# Reading a nanobody interface with the assimilatory nitrite reductase small subunit

The target, the assimilatory nitrite reductase small subunit: MNWLDICSLDEINPLGSRVVAGPKGDIAIFRAADDQVFALDDRCPHKGGPLSQGLIYGKRVACPLHNWQIELESGEAVAPDQGCAHRHPVRVENGRVLLGLDSVALCA

The starting nanobody (VHH): EVKLVESGGGLVQPGGSLRLSCAASGGTLEYYYVGWYRQTPGKQRDLVADISYFGGTNYGDSVKGRFTISRDNTKNTVYLQMNSLKPEDTAVYYCARASHYLIRPRPEDYAYWGQGTQVTVSS

The site on the target comprises strand residues L4 to C7, R18 to G22 and D26, helical residues E11 and Q53, and loop residues P23 and L101. Numbering is sequential along each chain, without an antibody scheme.

Every structure and binding effect here is computed, not measured. Each round is compared with the parent sequence, meaning the best design so far.

## CDR2 and CDR3 of the starting nanobody

Round 1 makes D109N, removing a negative charge from CDR3. The starting nanobody cannot be placed reliably on the target, so none of its residues has assignable contacts. Carrying D109N, the binder is predicted to bind worse than the parent sequence. It also lacks a reliable pose and is dropped.

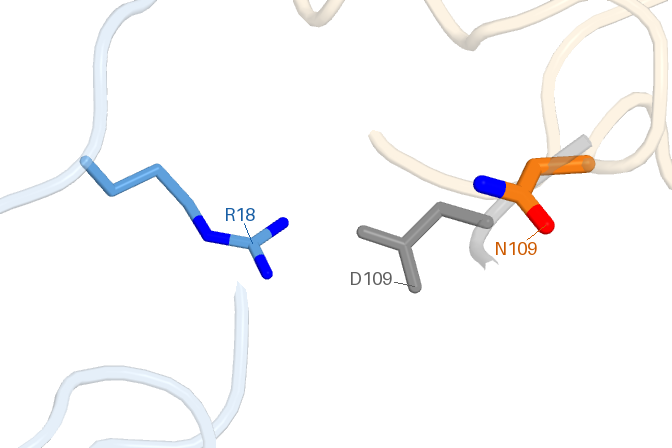
D109N near target R18, with the old side chain gray, the new one orange and target residues blue. Dashes in these pictures mark polar contacts in a single prediction; a bond that most other predictions lack is treated as absent in the text.

Round 2 tries P105L, exchanging a backbone-restricting CDR3 proline for leucine. This yields a binder expected to grip the target less firmly. Its placement stays uncertain, so contacts offer no explanation, and P105 remains.

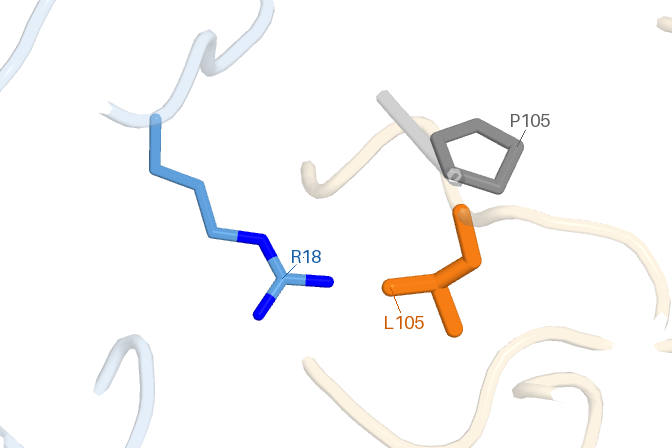
P105L near target R18.

Round 3 is F54W+L102M, a larger aromatic in CDR2 and a more flexible hydrophobe in CDR3. The pair weakens predicted affinity and is discarded. No dependable pose emerges, and this round cannot separate the two effects.

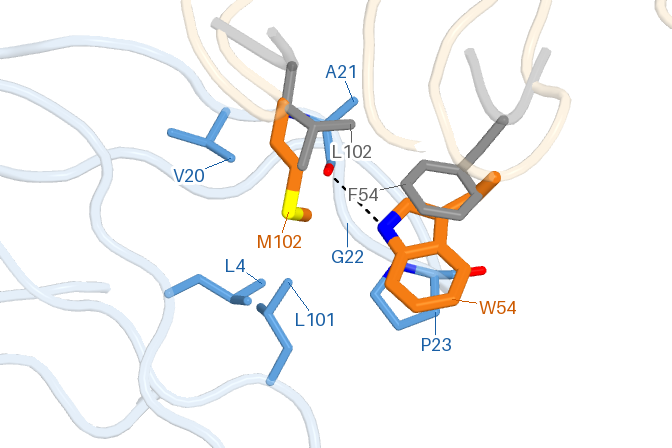
F54W+L102M with target L4, V20 to P23 and L101.

Round 4 adds a methyl branch in CDR2 through S52T. With this replacement, computed affinity falls. The complex is still too uncertain to say why, and serine stays.

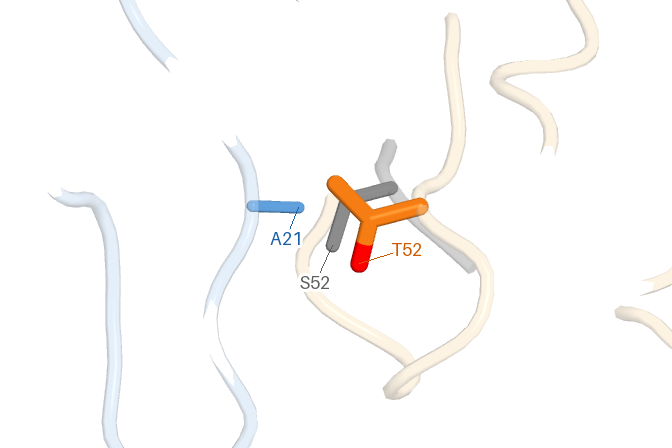
S52T near target A21.

Round 5 tests F54W alone. The modelled affinity it confers trails that of the parent sequence, again without a settled pose. Tryptophan is thus unfavorable here even without L102M, and F54 is kept.

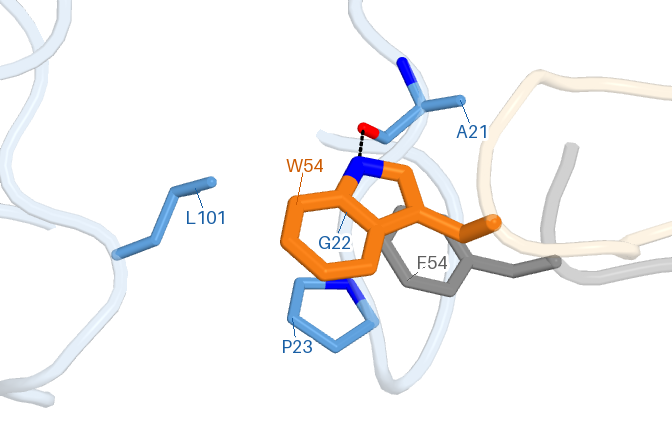
F54W with target A21, G22, P23 and L101.

Round 6 applies I103F+R104I+D109Y, trading two CDR3 charges and an isoleucine for bulky, largely hydrophobic groups. Given these replacements, the model expects diminished binding. There are no trustworthy contacts to interpret, and the starting design remains the parent sequence.

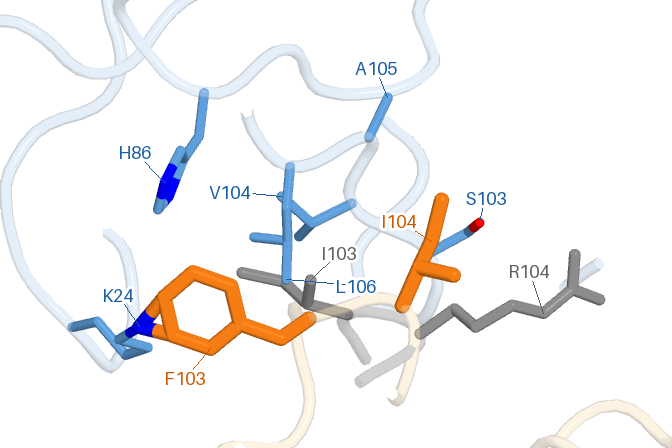
I103F+R104I with target K24, H86 and S103 to L106, the old binder overlaid on the new pose.

Round 7 combines Y53I+A98S, replacing a CDR2 aromatic with a branched aliphatic and adding a hydroxyl near the base of CDR3. Carrying both, the binder is predicted to bind far better, and it becomes the parent sequence.

It now has a well-defined pose, with CDR3 pairing its backbone against target V19 and A21. Yet neither I53 nor S98 consistently touches the target. They may act by shaping the loops, though neither can be credited individually.

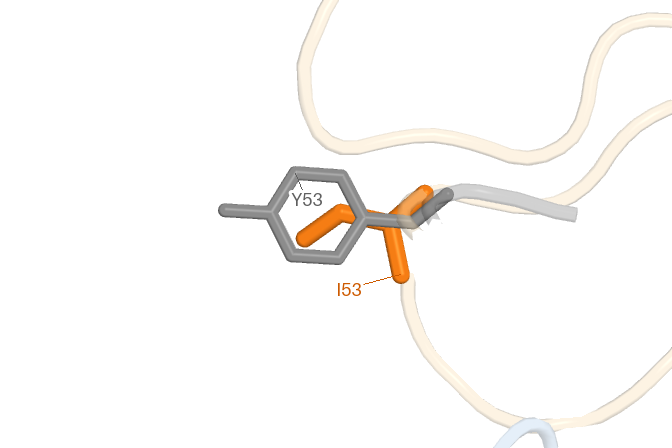
Y53I, with no target residue close enough to draw.

## CDR3 along the target's R18 to A21 strand

Round 8 makes R104A. Binder R104 hydrogen-bonds through its backbone to target R18 and the V19 backbone, rests against V19, and forms a salt bridge with D26. R104A yields a binder predicted to hold the target less firmly, so arginine stays.

Alanine preserves the backbone bonds and the V19 contact but loses the salt bridge. The likely cost is the missing long, positive side chain near an acidic partner.

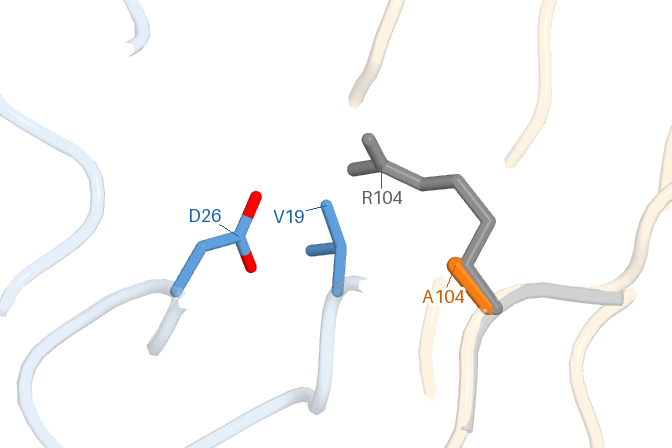
R104A with target V19 and D26.

Round 9 tries I103F, where the binder's isoleucine nestles against target I6, C7 and R18. The replacement greatly weakens predicted affinity and is rejected. The binder no longer docks convincingly, which suggests that a broad, rigid ring fits this spot poorly.

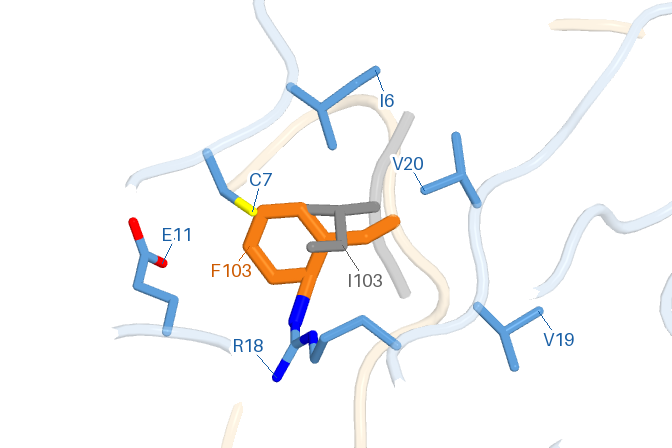
I103F among target I6, C7, E11 and R18 to V20.

Round 10 tests I103Y at that same contact with target I6, C7 and R18. With tyrosine, computed affinity falls steeply, and I103 stays. The pose again becomes uncertain. Both aromatics fare badly, with or without a hydroxyl, so size and shape are the probable problem.

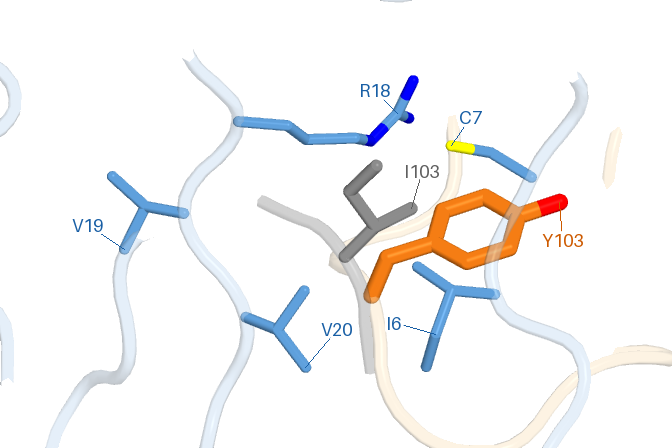
I103Y among target I6, C7 and R18 to V20.

Round 11 makes R104D, reversing the charge that lies over target V19 and pairs with D26. The expected affinity trails that of the parent sequence by a wide margin, and the variant is dropped.

Unlike alanine, aspartate leaves no reliable pose. Repulsion from target D26 would plausibly explain why reversing the charge costs more than removing it.

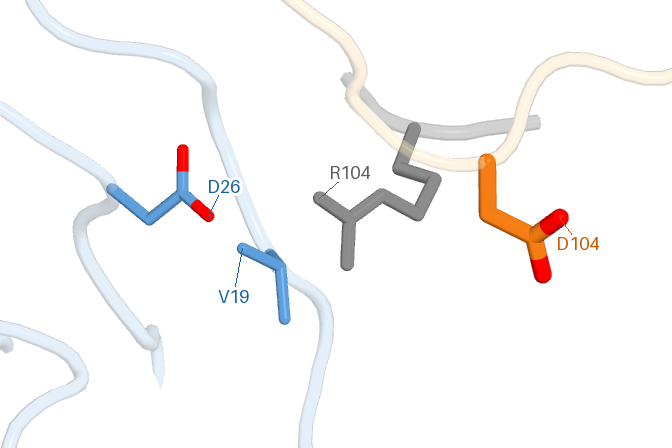
R104D with target V19 and D26.

## The CDR1 and CDR2 flank and neighboring CDR3 contacts

Round 12 introduces G56S+N58Y+I103L. In CDR2, G56 and N58 have no persistent target contacts, while CDR3's I103 sits against target I6, C7 and R18. Given this trio, the model expects improved binding, and all three are carried forward.

S56 now hydrogen-bonds to target D26, Y58 just grazes target Q53, and L103 keeps isoleucine's partners. Binder R104 meanwhile loses its salt bridge to D26, so that bridge is not indispensable. The serine hydroxyl may compensate, and leucine may fit more comfortably, but no variant isolates either contribution.

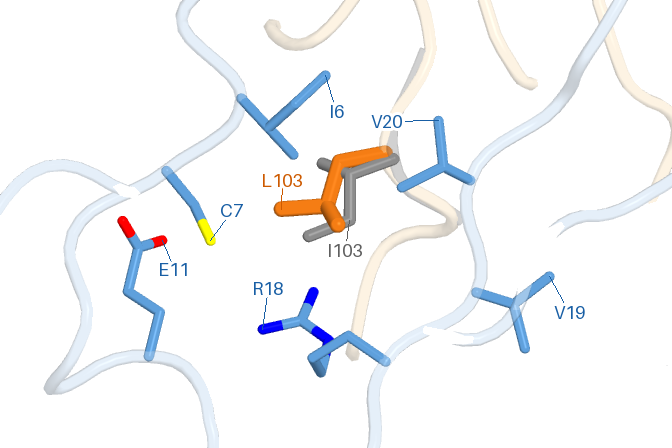
I103L among target I6, C7, E11 and R18 to V20.

Round 13 is L103K+R104S. Binder L103 contacts target I6, C7 and R18, while R104 lies against V19 and makes backbone bonds to R18 and V19. The pair sharply weakens modelled affinity and is discarded.

No clear pose survives. Lysine would bring a positive charge into a largely nonpolar patch beside target R18, though shortening residue 104 may also contribute.

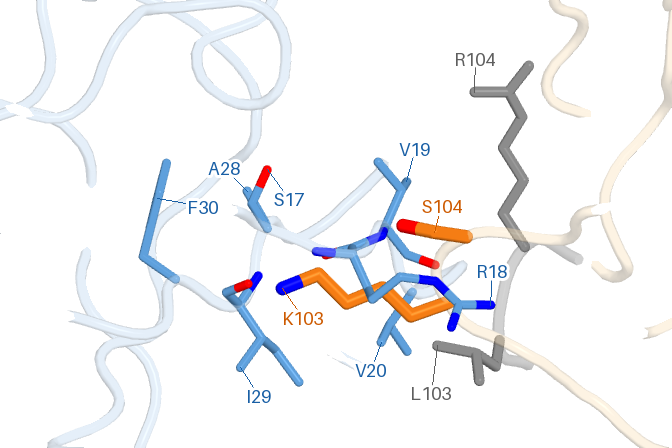
L103K+R104S overlaid on the earlier design's pose, with target S17 to V20 and A28 to F30.

Round 14 makes F54W+Y58T+L102I. Binder F54 covers target A21, G22 and P23, Y58 brushes Q53, and L102 shares a backbone hydrogen bond with A21. With these replacements, predicted affinity falls, and none is kept.

W54 retains its packing and adds a hydrogen bond to the target's A21 backbone. I102 keeps the backbone bond and gains contact with target I6 and V20, while T58 has no lasting partner. These contacts do not explain the decline, a reminder that a busier interface need not be a better one.

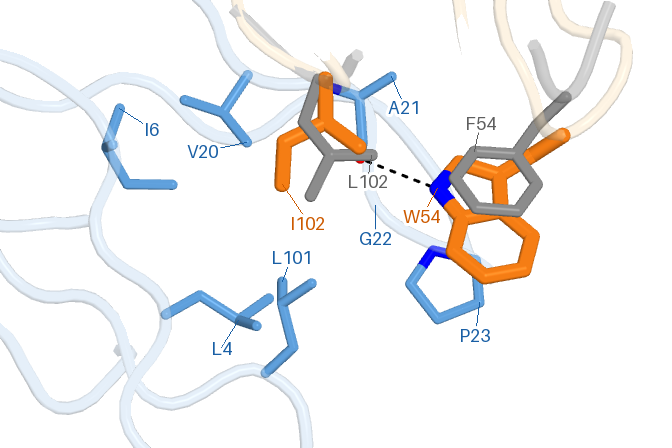
F54W+L102I with target L4, I6, V20 to P23 and L101.

Round 15 pairs Y33R+L103K. In CDR1, Y33 leans on target A21, and binder L103 occupies the patch formed by target I6, C7 and R18. The computed affinity of this variant lags far behind that of the parent sequence, which stands.

The binder's placement becomes unreliable. Lysine at 103 is again a suspect, but it is not tested alone, and Y33R also puts a charge on a nonpolar contact.

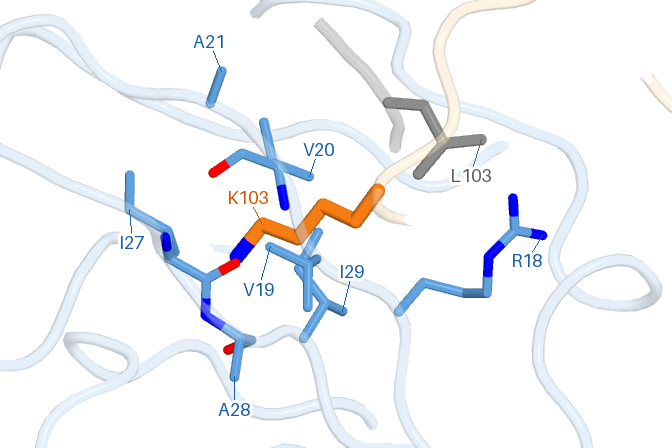
L103K overlaid on the earlier design's pose, with target R18 to A21 and I27 to I29.

Round 16 tries S56T+L103F, changing the serine bonded to target D26 and the leucine against target I6, C7 and R18. Given both, the model expects greatly diminished binding, so neither is retained.

The defined pose disappears. This fits the apparent intolerance of rings at 103, although threonine's extra methyl could carry its own cost.

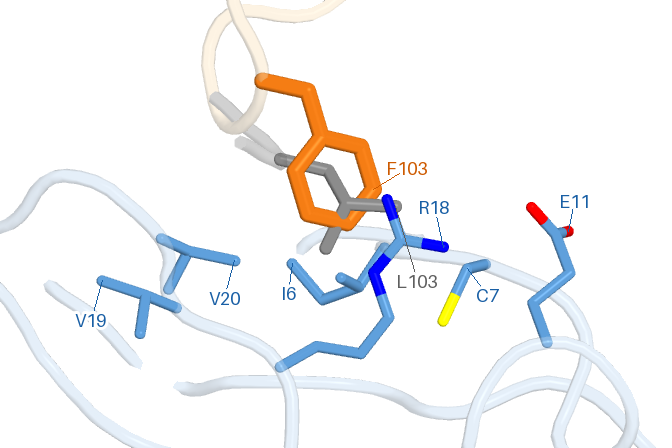
L103F among target I6, C7, E11 and R18 to V20.

## CDR3 near the target's N-terminal strand

Round 17 makes Y101P, replacing a CDR3 tyrosine that has no stable contact with the target. Carrying proline, the binder is predicted to bind better and becomes the parent sequence.

P101 makes no steady contact either. Its neighbor H100, however, now hydrogen-bonds to the backbone of target D5 and I6 and presses against I6. Proline probably restricts the loop to a shape that presents the histidine to that strand.

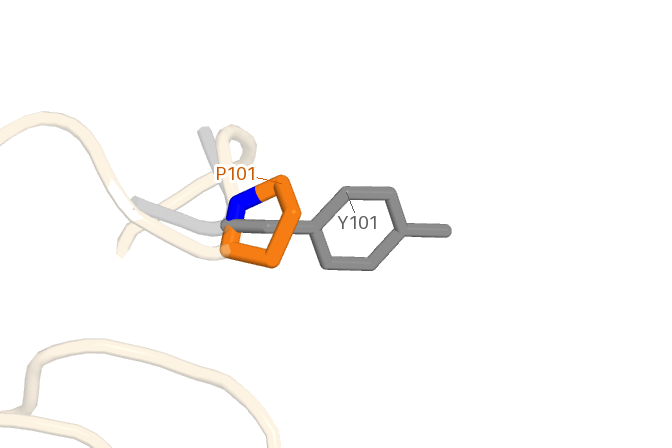
Y101P, with no target residue near enough to draw.

Round 18 applies H100R+R104W. Binder H100 holds target D5 and I6, while R104 supplies backbone bonds to R18 and V19 and lies against V19. The pair yields a binder expected to grip far less firmly, and it is dropped.

No dependable pose remains. Arginine may be too long to reproduce histidine's bonds, and tryptophan may crowd the strand pairing, but their effects cannot be separated.

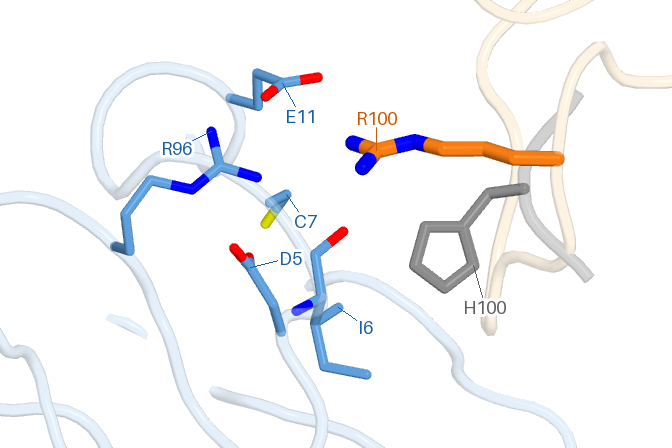
H100R overlaid on the earlier design's pose, with target D5, I6, C7, E11 and R96.

## The whole interface

The best design comes from round 17. It carries Y53I+G56S+N58Y+A98S+Y101P+I103L, has a confidently modelled interface, and is predicted to bind far better than the start.

Its sequence: EVKLVESGGGLVQPGGSLRLSCAASGGTLEYYYVGWYRQTPGKQRDLVADISIFGSTYYGDSVKGRFTISRDNTKNTVYLQMNSLKPEDTAVYYCARSSHPLLRPRPEDYAYWGQGTQVTVSS

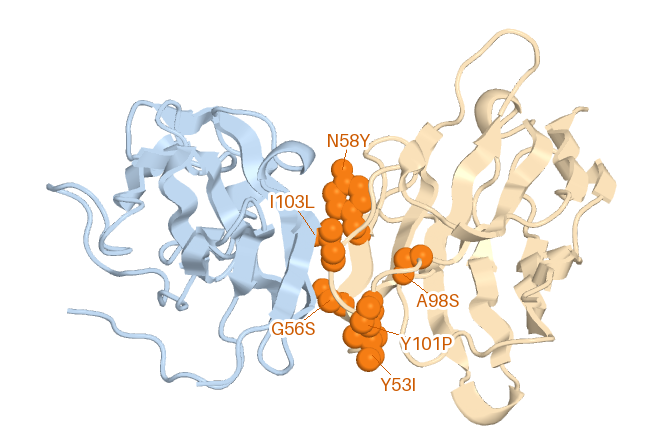
The final complex, with the target pale blue, the binder pale orange and side chains that differ from the start as orange spheres.

The predictions favor a CDR3 that engages the target's backbone: binder L102 and R104 pair with target A21 and V19, and H100 bonds to D5 and I6. Binder position 103 wants a branched aliphatic, leucine or isoleucine, against target I6, C7 and R18. Arginine is the best of the residues tried at 104. Farther along, binder D109 forms a salt bridge with target R18 and R106 rests against that same arginine, although D109 lies near target E11 and R106 shares R18's charge.

On the flank, the favored design has binder Y33 against target A21, F54 across A21 to P23, and a small hydroxyl donor, S56, facing D26. Residues without steady contacts are worth keeping too, namely P101 and the I53 and S98 pair.

The predictions argue against aromatics at 103, alanine and especially aspartate at 104, and tryptophan at 54. Lysine at 103 and arginine at 33 or 100 also look unfavorable, though that evidence comes only from combined replacements.